# A minibinder for a bacterial DUF4287 domain-containing protein

The target was a DUF4287 domain-containing protein from bacteria.

Target sequence: MPDASDRAATEKGAAVTTKPVKGPQSYFPSIEKTYGRPVEEWFKVIRSAPVKKHMEIVNWLKSEHGLGHGHANALVAYLREQDAK

Starting binder sequence: NPPLLPMDELEDRLEDAMEGIYLAVMAELAARPVGGREVRGLVRRLFRRSRRSFRRLARHATPAQAEVLRFLFRAMARIFAREVREDHRRRQQ

The predicted pose of the binder on its target:
Amino acid sequence: MPDASDRAATEKGAAVTTKPVKGPQSYFPSIEKTYGRPVEEWFKVIRSAPVKKHMEIVNWLKSEHGLGHGHANALVAYLREQDAK
Amino acid sequence: NPPLLPMDELEDRLEDAMEGIYLAVMAELAARPVGGREVRGLVRRLFRRSRRSFRRLARHATPAQAEVLRFLFRAMARIFAREVREDHRRRQQ
Repeated sequence: MPDASDRAATEKGAAVTTKPVKGPQSYFPSIEKTYGRPVEEWFKVIRSAPVKKHMEIVNWLKSEHGLGHGHANALVAYLREQDAK
Repeated sequence: NPPLLPMDELEDRLEDAMEGIYLAVMAELAARPVGGREVRGLVRRLFRRSRRSFRRLARHATPAQAEVLRFLFRAMARIFAREVREDHRRRQQ
């Protein structure tokens, strides 16, 4: 059963004024803490994915690497937007 | 004064909504041939519905959370629009 706690709702994002945000970069420390890996290592994993479409890559990360859906989506969205430049 | 939600829940709800919008558009492309004018309309609908989802969730977000949600909505909408257009091109041979 998912945790029904909303105790963190007002505390998340409190540090926005101290970070130069380009998309989800303020979210990356939370991702790194959760999985114990730098996001750059996740970007290498994403680039090696055997599938090409956004939702396929997200689902692959969830099944093969145990990422939460939102974390996987944020990493893939960010990387793909950076690579499209 | 709507209740604020944690960032994880805001992301999950945005992503579920937008993935549903994308899948509905892709199902329309798969169901029958569509012309270029109709594809442009589908892409406009994808952006419009995605923005609506973002705005609805932003009411439950701090300014910092809303900035992250805005990035995600715009990034995902652009990615999905590209995939819709590419899929349409493949179907046209």

All structures and effects described here came from comparing computer predictions, and none was measured.

## The binder's loop and helix 3

The first mutant, T62Q+A64F, changed Thr62 in a binder loop and Ala64 in helix 3, neither of which kept a steady hold on the target. It was predicted to bind far more weakly than the starting sequence, which remained the working design. The model could not place the mutant reliably, and the original contacts offered no explanation.

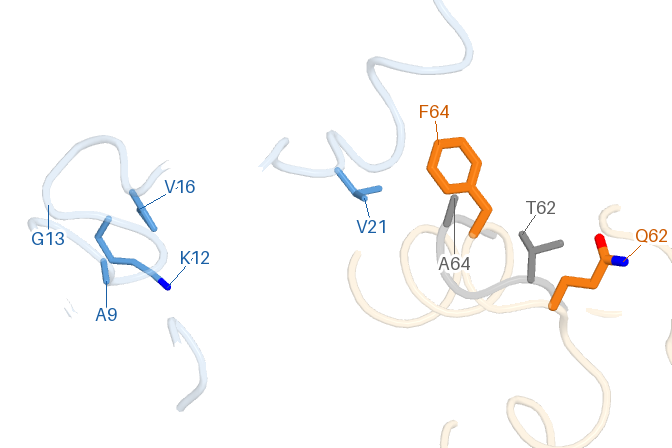
A64F and T62Q with target Ala9, Lys12, Gly13, Val16 and Val21, showing old side chains in gray, new ones in orange and target residues in blue. In every panel, a dashed line is a polar contact in that particular model; only those that persist from model to model count as bonds in the text.

D12Y+A75N replaced binder Asp12, which grazed target Gly70 from helix 1, and Ala75, which rested against target Glu81 from helix 3. Predicted affinity fell steeply, and no dependable binding geometry emerged. Both replacements added bulk and may have crowded the interface, but their effects could not be separated.

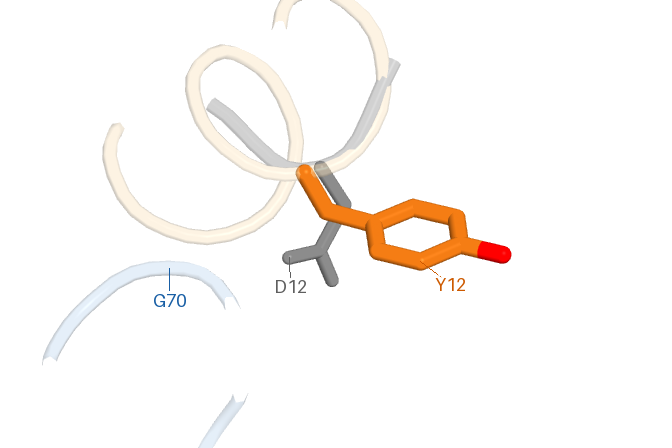
D12Y beside target Gly70, with the mutant laid onto the earlier design's pose.

## Helix 1 at target His69 and Asn73

E15T replaced a binder glutamate that lay against target Asn73 and hydrogen-bonded to it. This mutant was predicted to bind much more tightly and became the working design. Thr15 still touched Asn73 and formed a hydrogen bond to target His69. Its neighbors gained hydrogen bonds too: binder Asp12 to the backbone of target Gly70, Asp16 to target His69, and Glu19 to target Asn73. A short, uncharged side chain probably let helix 1 settle so that these polar groups could reach their partners.

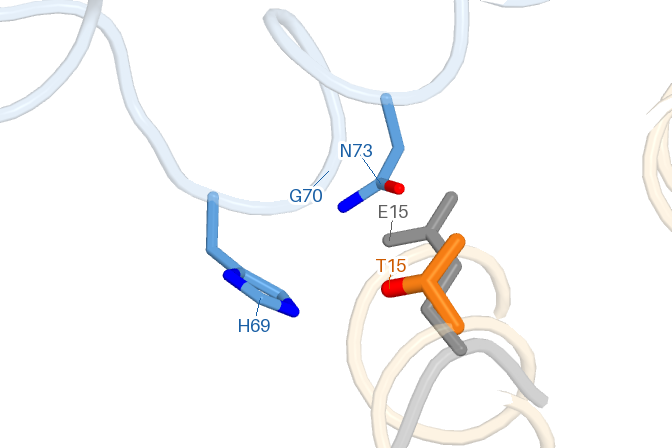
E15T among target His69, Gly70 and Asn73.

## The hydrophobic face of helix 3

In F71L+L72R, the binder gave up Phe71, which packed against target Pro24 and Tyr78, and Leu72, which met target Ala74. By the model, the mutant was far less likely to bind, and it was dropped. Its position on the target was uncertain. Losing the aromatic ring could have been costly, as could putting a charge against a nonpolar patch.

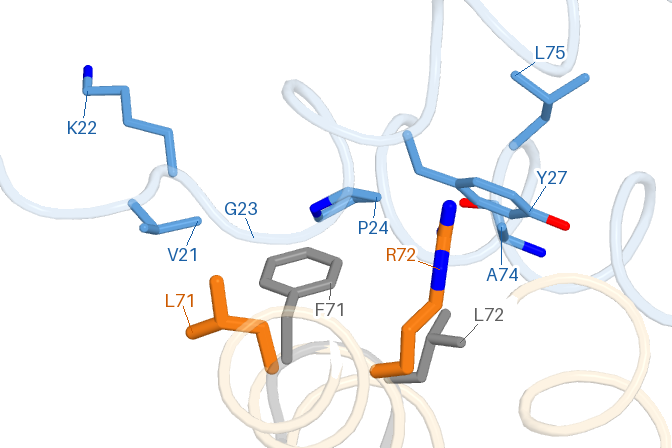
L72R and F71L near target Pro24, Tyr27 and Ala74, with the mutant laid onto the earlier design's pose.

F80Y added a hydroxyl to binder Phe80, whose ring sat against target His54 and Met55. Predicted affinity was about the same, so phenylalanine stayed. Tyr80 met the same target residues, although the hydrogen bond from binder Glu19 to target Asn73 disappeared. The ring common to both side chains presumably did the useful work.

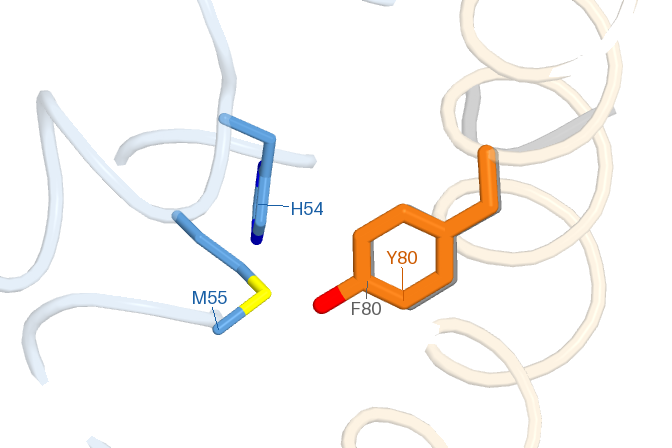
F80Y next to target His54 and Met55.

## Helix 1 at target Tyr27

E11R reversed the charge of binder Glu11, which hydrogen-bonded to target Tyr27 and lay against both that ring and target Gly70. The replacement was expected to hurt badly and was not kept. Arg11 nevertheless preserved those contacts, touched target His71, and added hydrogen bonds to His71 and the Gly70 backbone. The contacts alone did not explain the loss, but arginine's positive charge or greater length may have suited the site poorly.

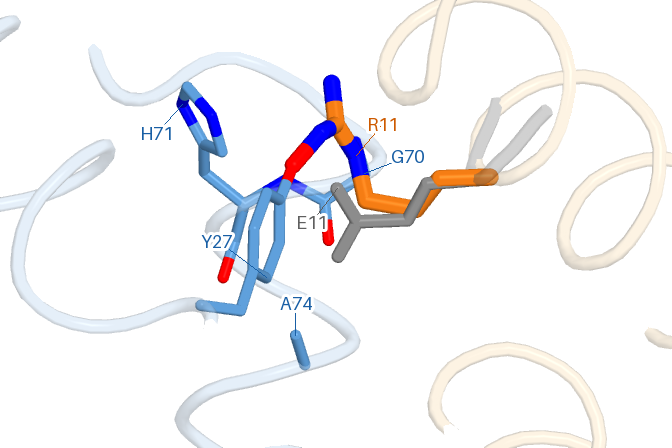
E11R with target Tyr27, Gly70, His71 and Ala74.

D8I+Y22F removed polar groups from binder Asp8, which only brushed target Tyr27, and Tyr22, which leaned on target Met55. The pair made little difference to predicted binding, and the working design stood. Ile8 packed against target His71, Phe22 stayed on Met55, and binder Glu11 gained a hydrogen bond to the His71 backbone. The Tyr22 hydroxyl appeared dispensable, at least in this combination.

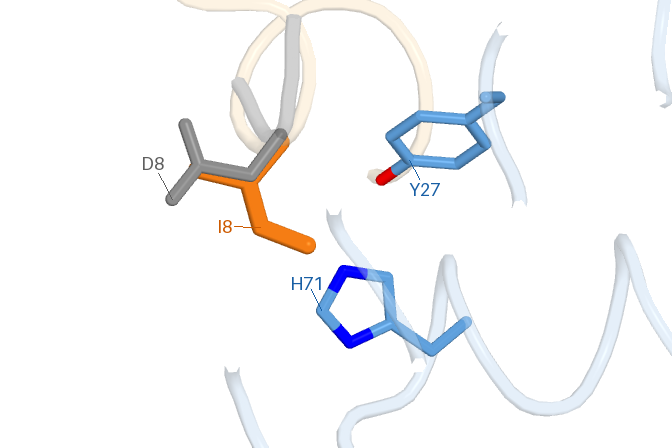
D8I near target Tyr27 and His71.

## The aromatic rings of helix 3

F71P+F80L took away the binder rings that met target Pro24 and Tyr78 (Phe71) and target His54 and Met55 (Phe80). The pair was predicted to impair binding severely, so both phenylalanines were retained. No trustworthy complex was obtained. Proline lacks the backbone amide hydrogen that helps hold a helix together, so distortion may have compounded the loss of aromatic surface.

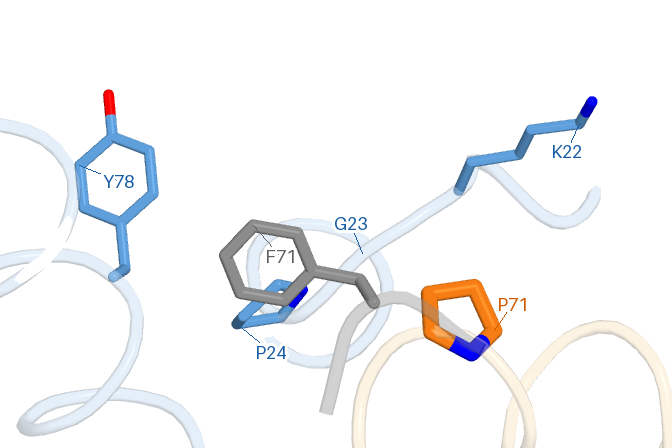
F71P with target Lys22, Gly23, Pro24 and Tyr78.

## Helix 1 along target Tyr27 and His69

M7F+D16N altered binder Met7, which lay on target Tyr27, and Asp16, a hydrogen-bond partner of target His69. Predicted affinity hardly moved, and neither replacement was carried forward. Phe7 and Asn16 each reproduced the old contact, suggesting that the bond to His69 did not need a negative charge.

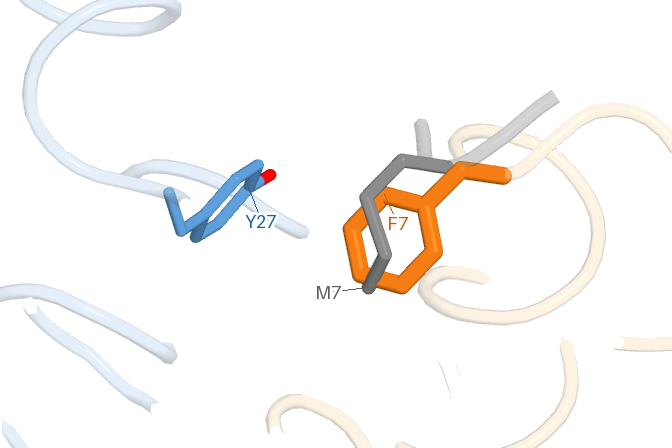
M7F beside target Tyr27.

D12L+E19N changed binder Asp12, by then hydrogen-bonded to the backbone of target Gly70, and Glu19, which touched target Met55 and hydrogen-bonded to target His69 and Asn73. The mutant was predicted to bind more weakly and was set aside. Leu12 lay against His69 and Asn19 against Met55, without the old hydrogen bonds. The bonds from binder Glu11 to target Tyr27 and binder Asp16 to target His69 also vanished. New packing between binder Arg78 and target Glu81 apparently could not offset this thinner polar network.

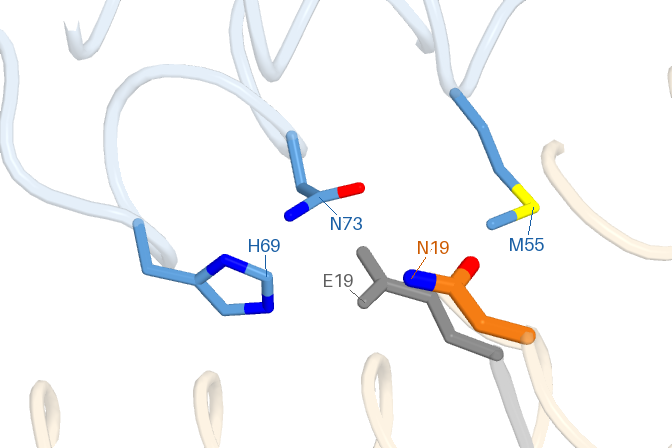
E19N among target Met55, His69 and Asn73.

E11D+D16Y shortened binder Glu11, which hydrogen-bonded to target Tyr27 and touched it and Gly70, and put a ring in place of binder Asp16, which hydrogen-bonded to target His69. Predicted affinity rose, and both replacements entered the working design.

Asp11 kept the glutamate's contacts, while Tyr16 packed against His69. Binder Asp8 gained a hydrogen bond to target His71. Binder Thr15 now rested on His69 and moved its hydrogen bond from that residue to target Asn73, which lost its bond to binder Glu19. Helix 1 may have found a closer fit, though neither replacement was made alone.

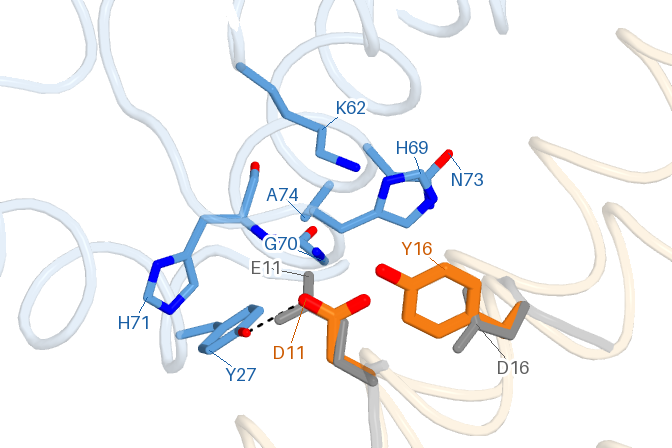
E11D and D16Y with target Tyr27, His69, Gly70, His71 and Asn73.

Y16E put an acid in place of the binder tyrosine lying on target His69. The mutant was predicted to bind about as tightly as the working design, which kept Tyr16. Glu16 had no persistent contact with the target, suggesting that the ring's packing was not essential.

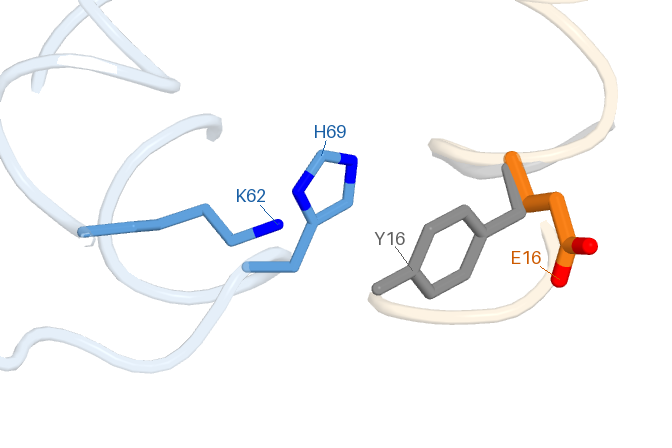
Y16E near target Lys62 and His69.

## Positions on both binding helices

A77L enlarged binder Ala77, a helix 3 residue with no regular partner on the target. The replacement was expected to be neutral and was not adopted. Leu77 found no partner either, so its extra bulk probably lay outside the interface.

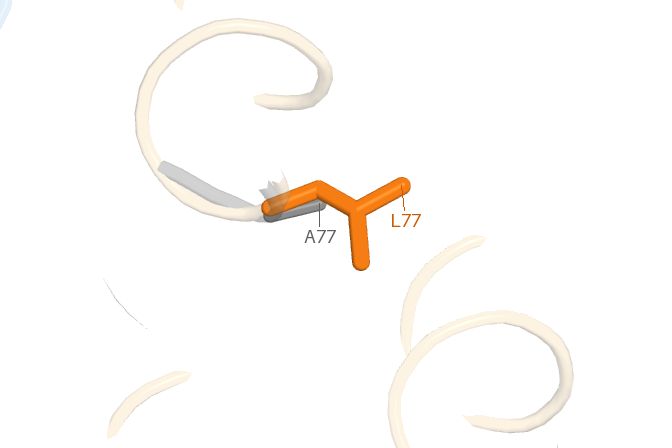
A77L with the old binder laid onto the new pose and no target residue close enough to draw.

Y16Q+F71A removed the rings of binder Tyr16, on target His69, and Phe71, which now touched target Gly23, Pro24, Tyr78 and Glu81. Predicted affinity fell sharply, and the mutant was discarded. Gln16 made no lasting contact, and Ala71 only skimmed Gly23. Binder Asp8 lost its hydrogen bond to target Tyr27, and binder Glu19 and Val68 no longer packed against target His69 and Pro24, respectively. Instead, binder Leu72 reached Pro24 and binder Ile79 reached Glu81. Since position 16 had tolerated losing its ring, the gap left at 71 was the likelier cause, though it was not tested alone.

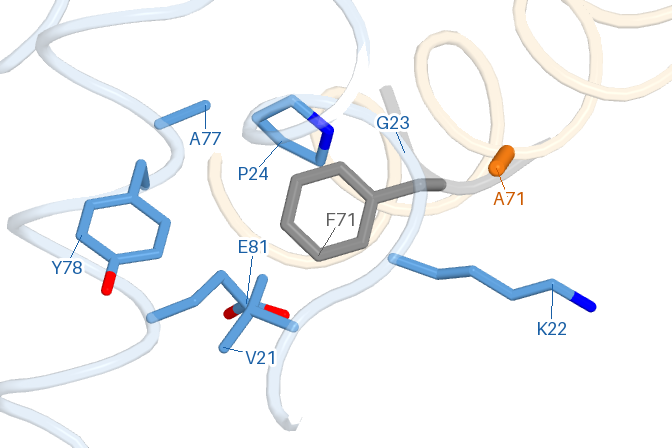
F71A with target Gly23, Pro24, Tyr78 and Glu81.

Y16L exchanged the binder ring on target His69 for a branched aliphatic side chain. Predicted binding was essentially unchanged, and tyrosine remained. Like glutamate, Leu16 did not engage the target consistently, again implying that little depended on this contact.

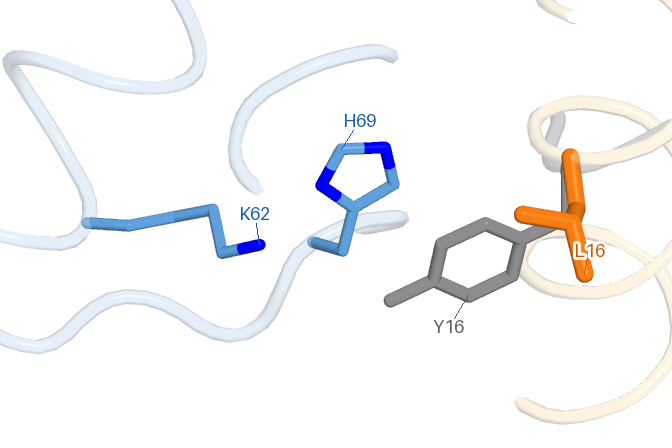
Y16L near target Lys62 and His69.

F71L+R78K made conservative replacements at binder Phe71, set against target Gly23, Pro24, Tyr78 and Glu81, and binder Arg78, which formed a salt bridge with Glu81. The model rated this mutant far less likely to bind, and it went no further. It could not be docked with any certainty. Every mutant lacking Phe71 had fared very poorly, which pointed to a need for the broad, flat ring. Each also carried another replacement, however, and here lysine may have been a poor substitute for arginine.

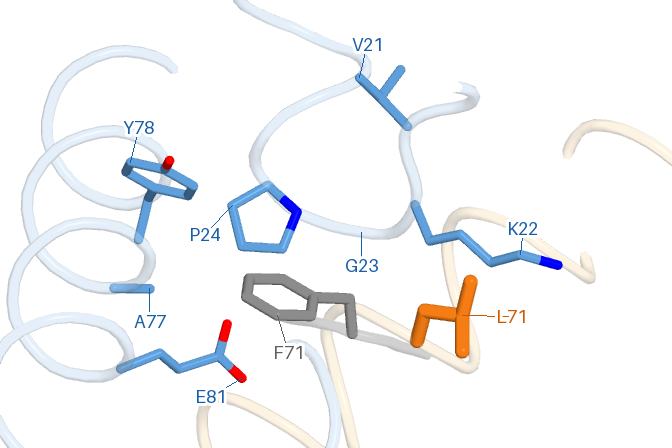
F71L with target Gly23, Pro24, Tyr78 and Glu81.

T15Y+L72Y enlarged binder Thr15, which touched target His69 and Asn73 and hydrogen-bonded to the latter, and binder Leu72, which sat on target Ala74. The pair was predicted to impair binding, leaving the working design as it was. Tyr15 packed against target Val58, His69 and Asn73 without that hydrogen bond. Tyr72 met target Pro24, Ala74 and Ala77 and hydrogen-bonded to the Pro24 backbone. Meanwhile, binder Asp11 lost its bond to target Tyr27, and binder Glu19 let go of target His69. The added bulk may have won local contacts by displacing helix 1.

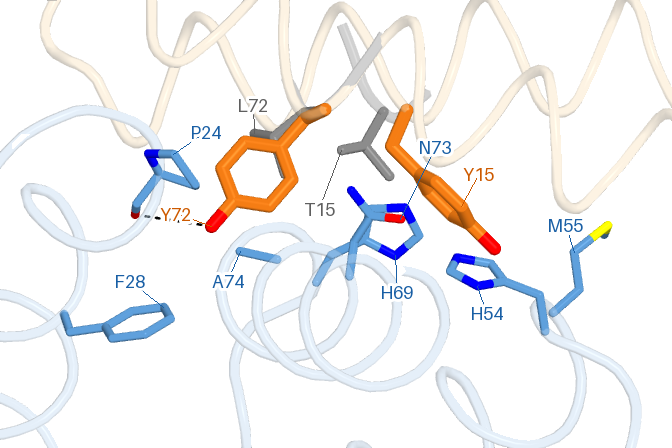
T15Y and L72Y with target Pro24, His69, Asn73 and Ala74.

## Helix 3 at target His54 and Arg80

E83L replaced binder Glu83, which lay against target Lys53, hydrogen-bonded to the backbone of target His54 and formed a salt bridge with target Arg80. Predicted affinity fell a long way, so the glutamate was kept. Leu83 scarcely reached His54, and binder Phe80 came away from target His54 and Met55. The carboxylate probably fastened this part of helix 3 to a positively charged patch, holding the nearby ring in place as well.

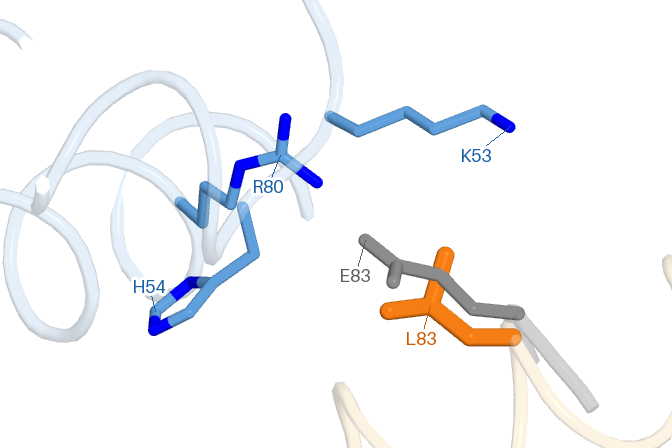
E83L among target Lys53, His54 and Arg80.

## The whole interface

The best design carried E11D+T15 in place of the original glutamates, together with Tyr16, making it E11D+E15T+D16Y relative to the start. It was predicted to bind far more tightly than the starting sequence, and its interface was modelled with confidence.

Final binder sequence: NPPLLPMDELDDRLTYAMEGIYLAVMAELAARPVGGREVRGLVRRLFRRSRRSFRRLARHATPAQAEVLRFLFRAMARIFAREVREDHRRRQQ

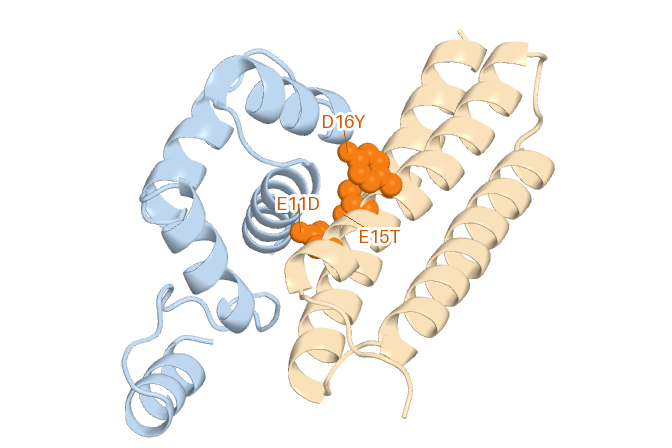
The final complex, with the target in pale blue, the binder in pale orange and the side chains changed by E11D+E15T+D16Y as orange spheres.

On binder helix 1, the predictions favored compact polar side chains facing target Tyr27 and the stretch from His69 to Asn73. Threonine at 15 had the clearest support. It sat within a hydrogen-bond network that included binder Asp11, Asp12 and Glu19, whose separate contributions were less certain. Binder position 16 accepted varied chemistry, and 7, 8 and 22 tolerated the hydrophobic replacements tried.

On helix 3, the predictions favored glutamate at 83 against target Lys53, His54 and Arg80, and accepted either phenylalanine or tyrosine at 80 against target His54 and Met55. Evidence from paired replacements also favored keeping binder Phe71 against target Pro24 and Tyr78, with Leu72 beside it. The changes to avoid, by the model, were arginine at 11, leucine at 83 and a return to glutamate at 15, and probably also any loss of the ring at 71 or added bulk that cost helix 1 its hydrogen bonds.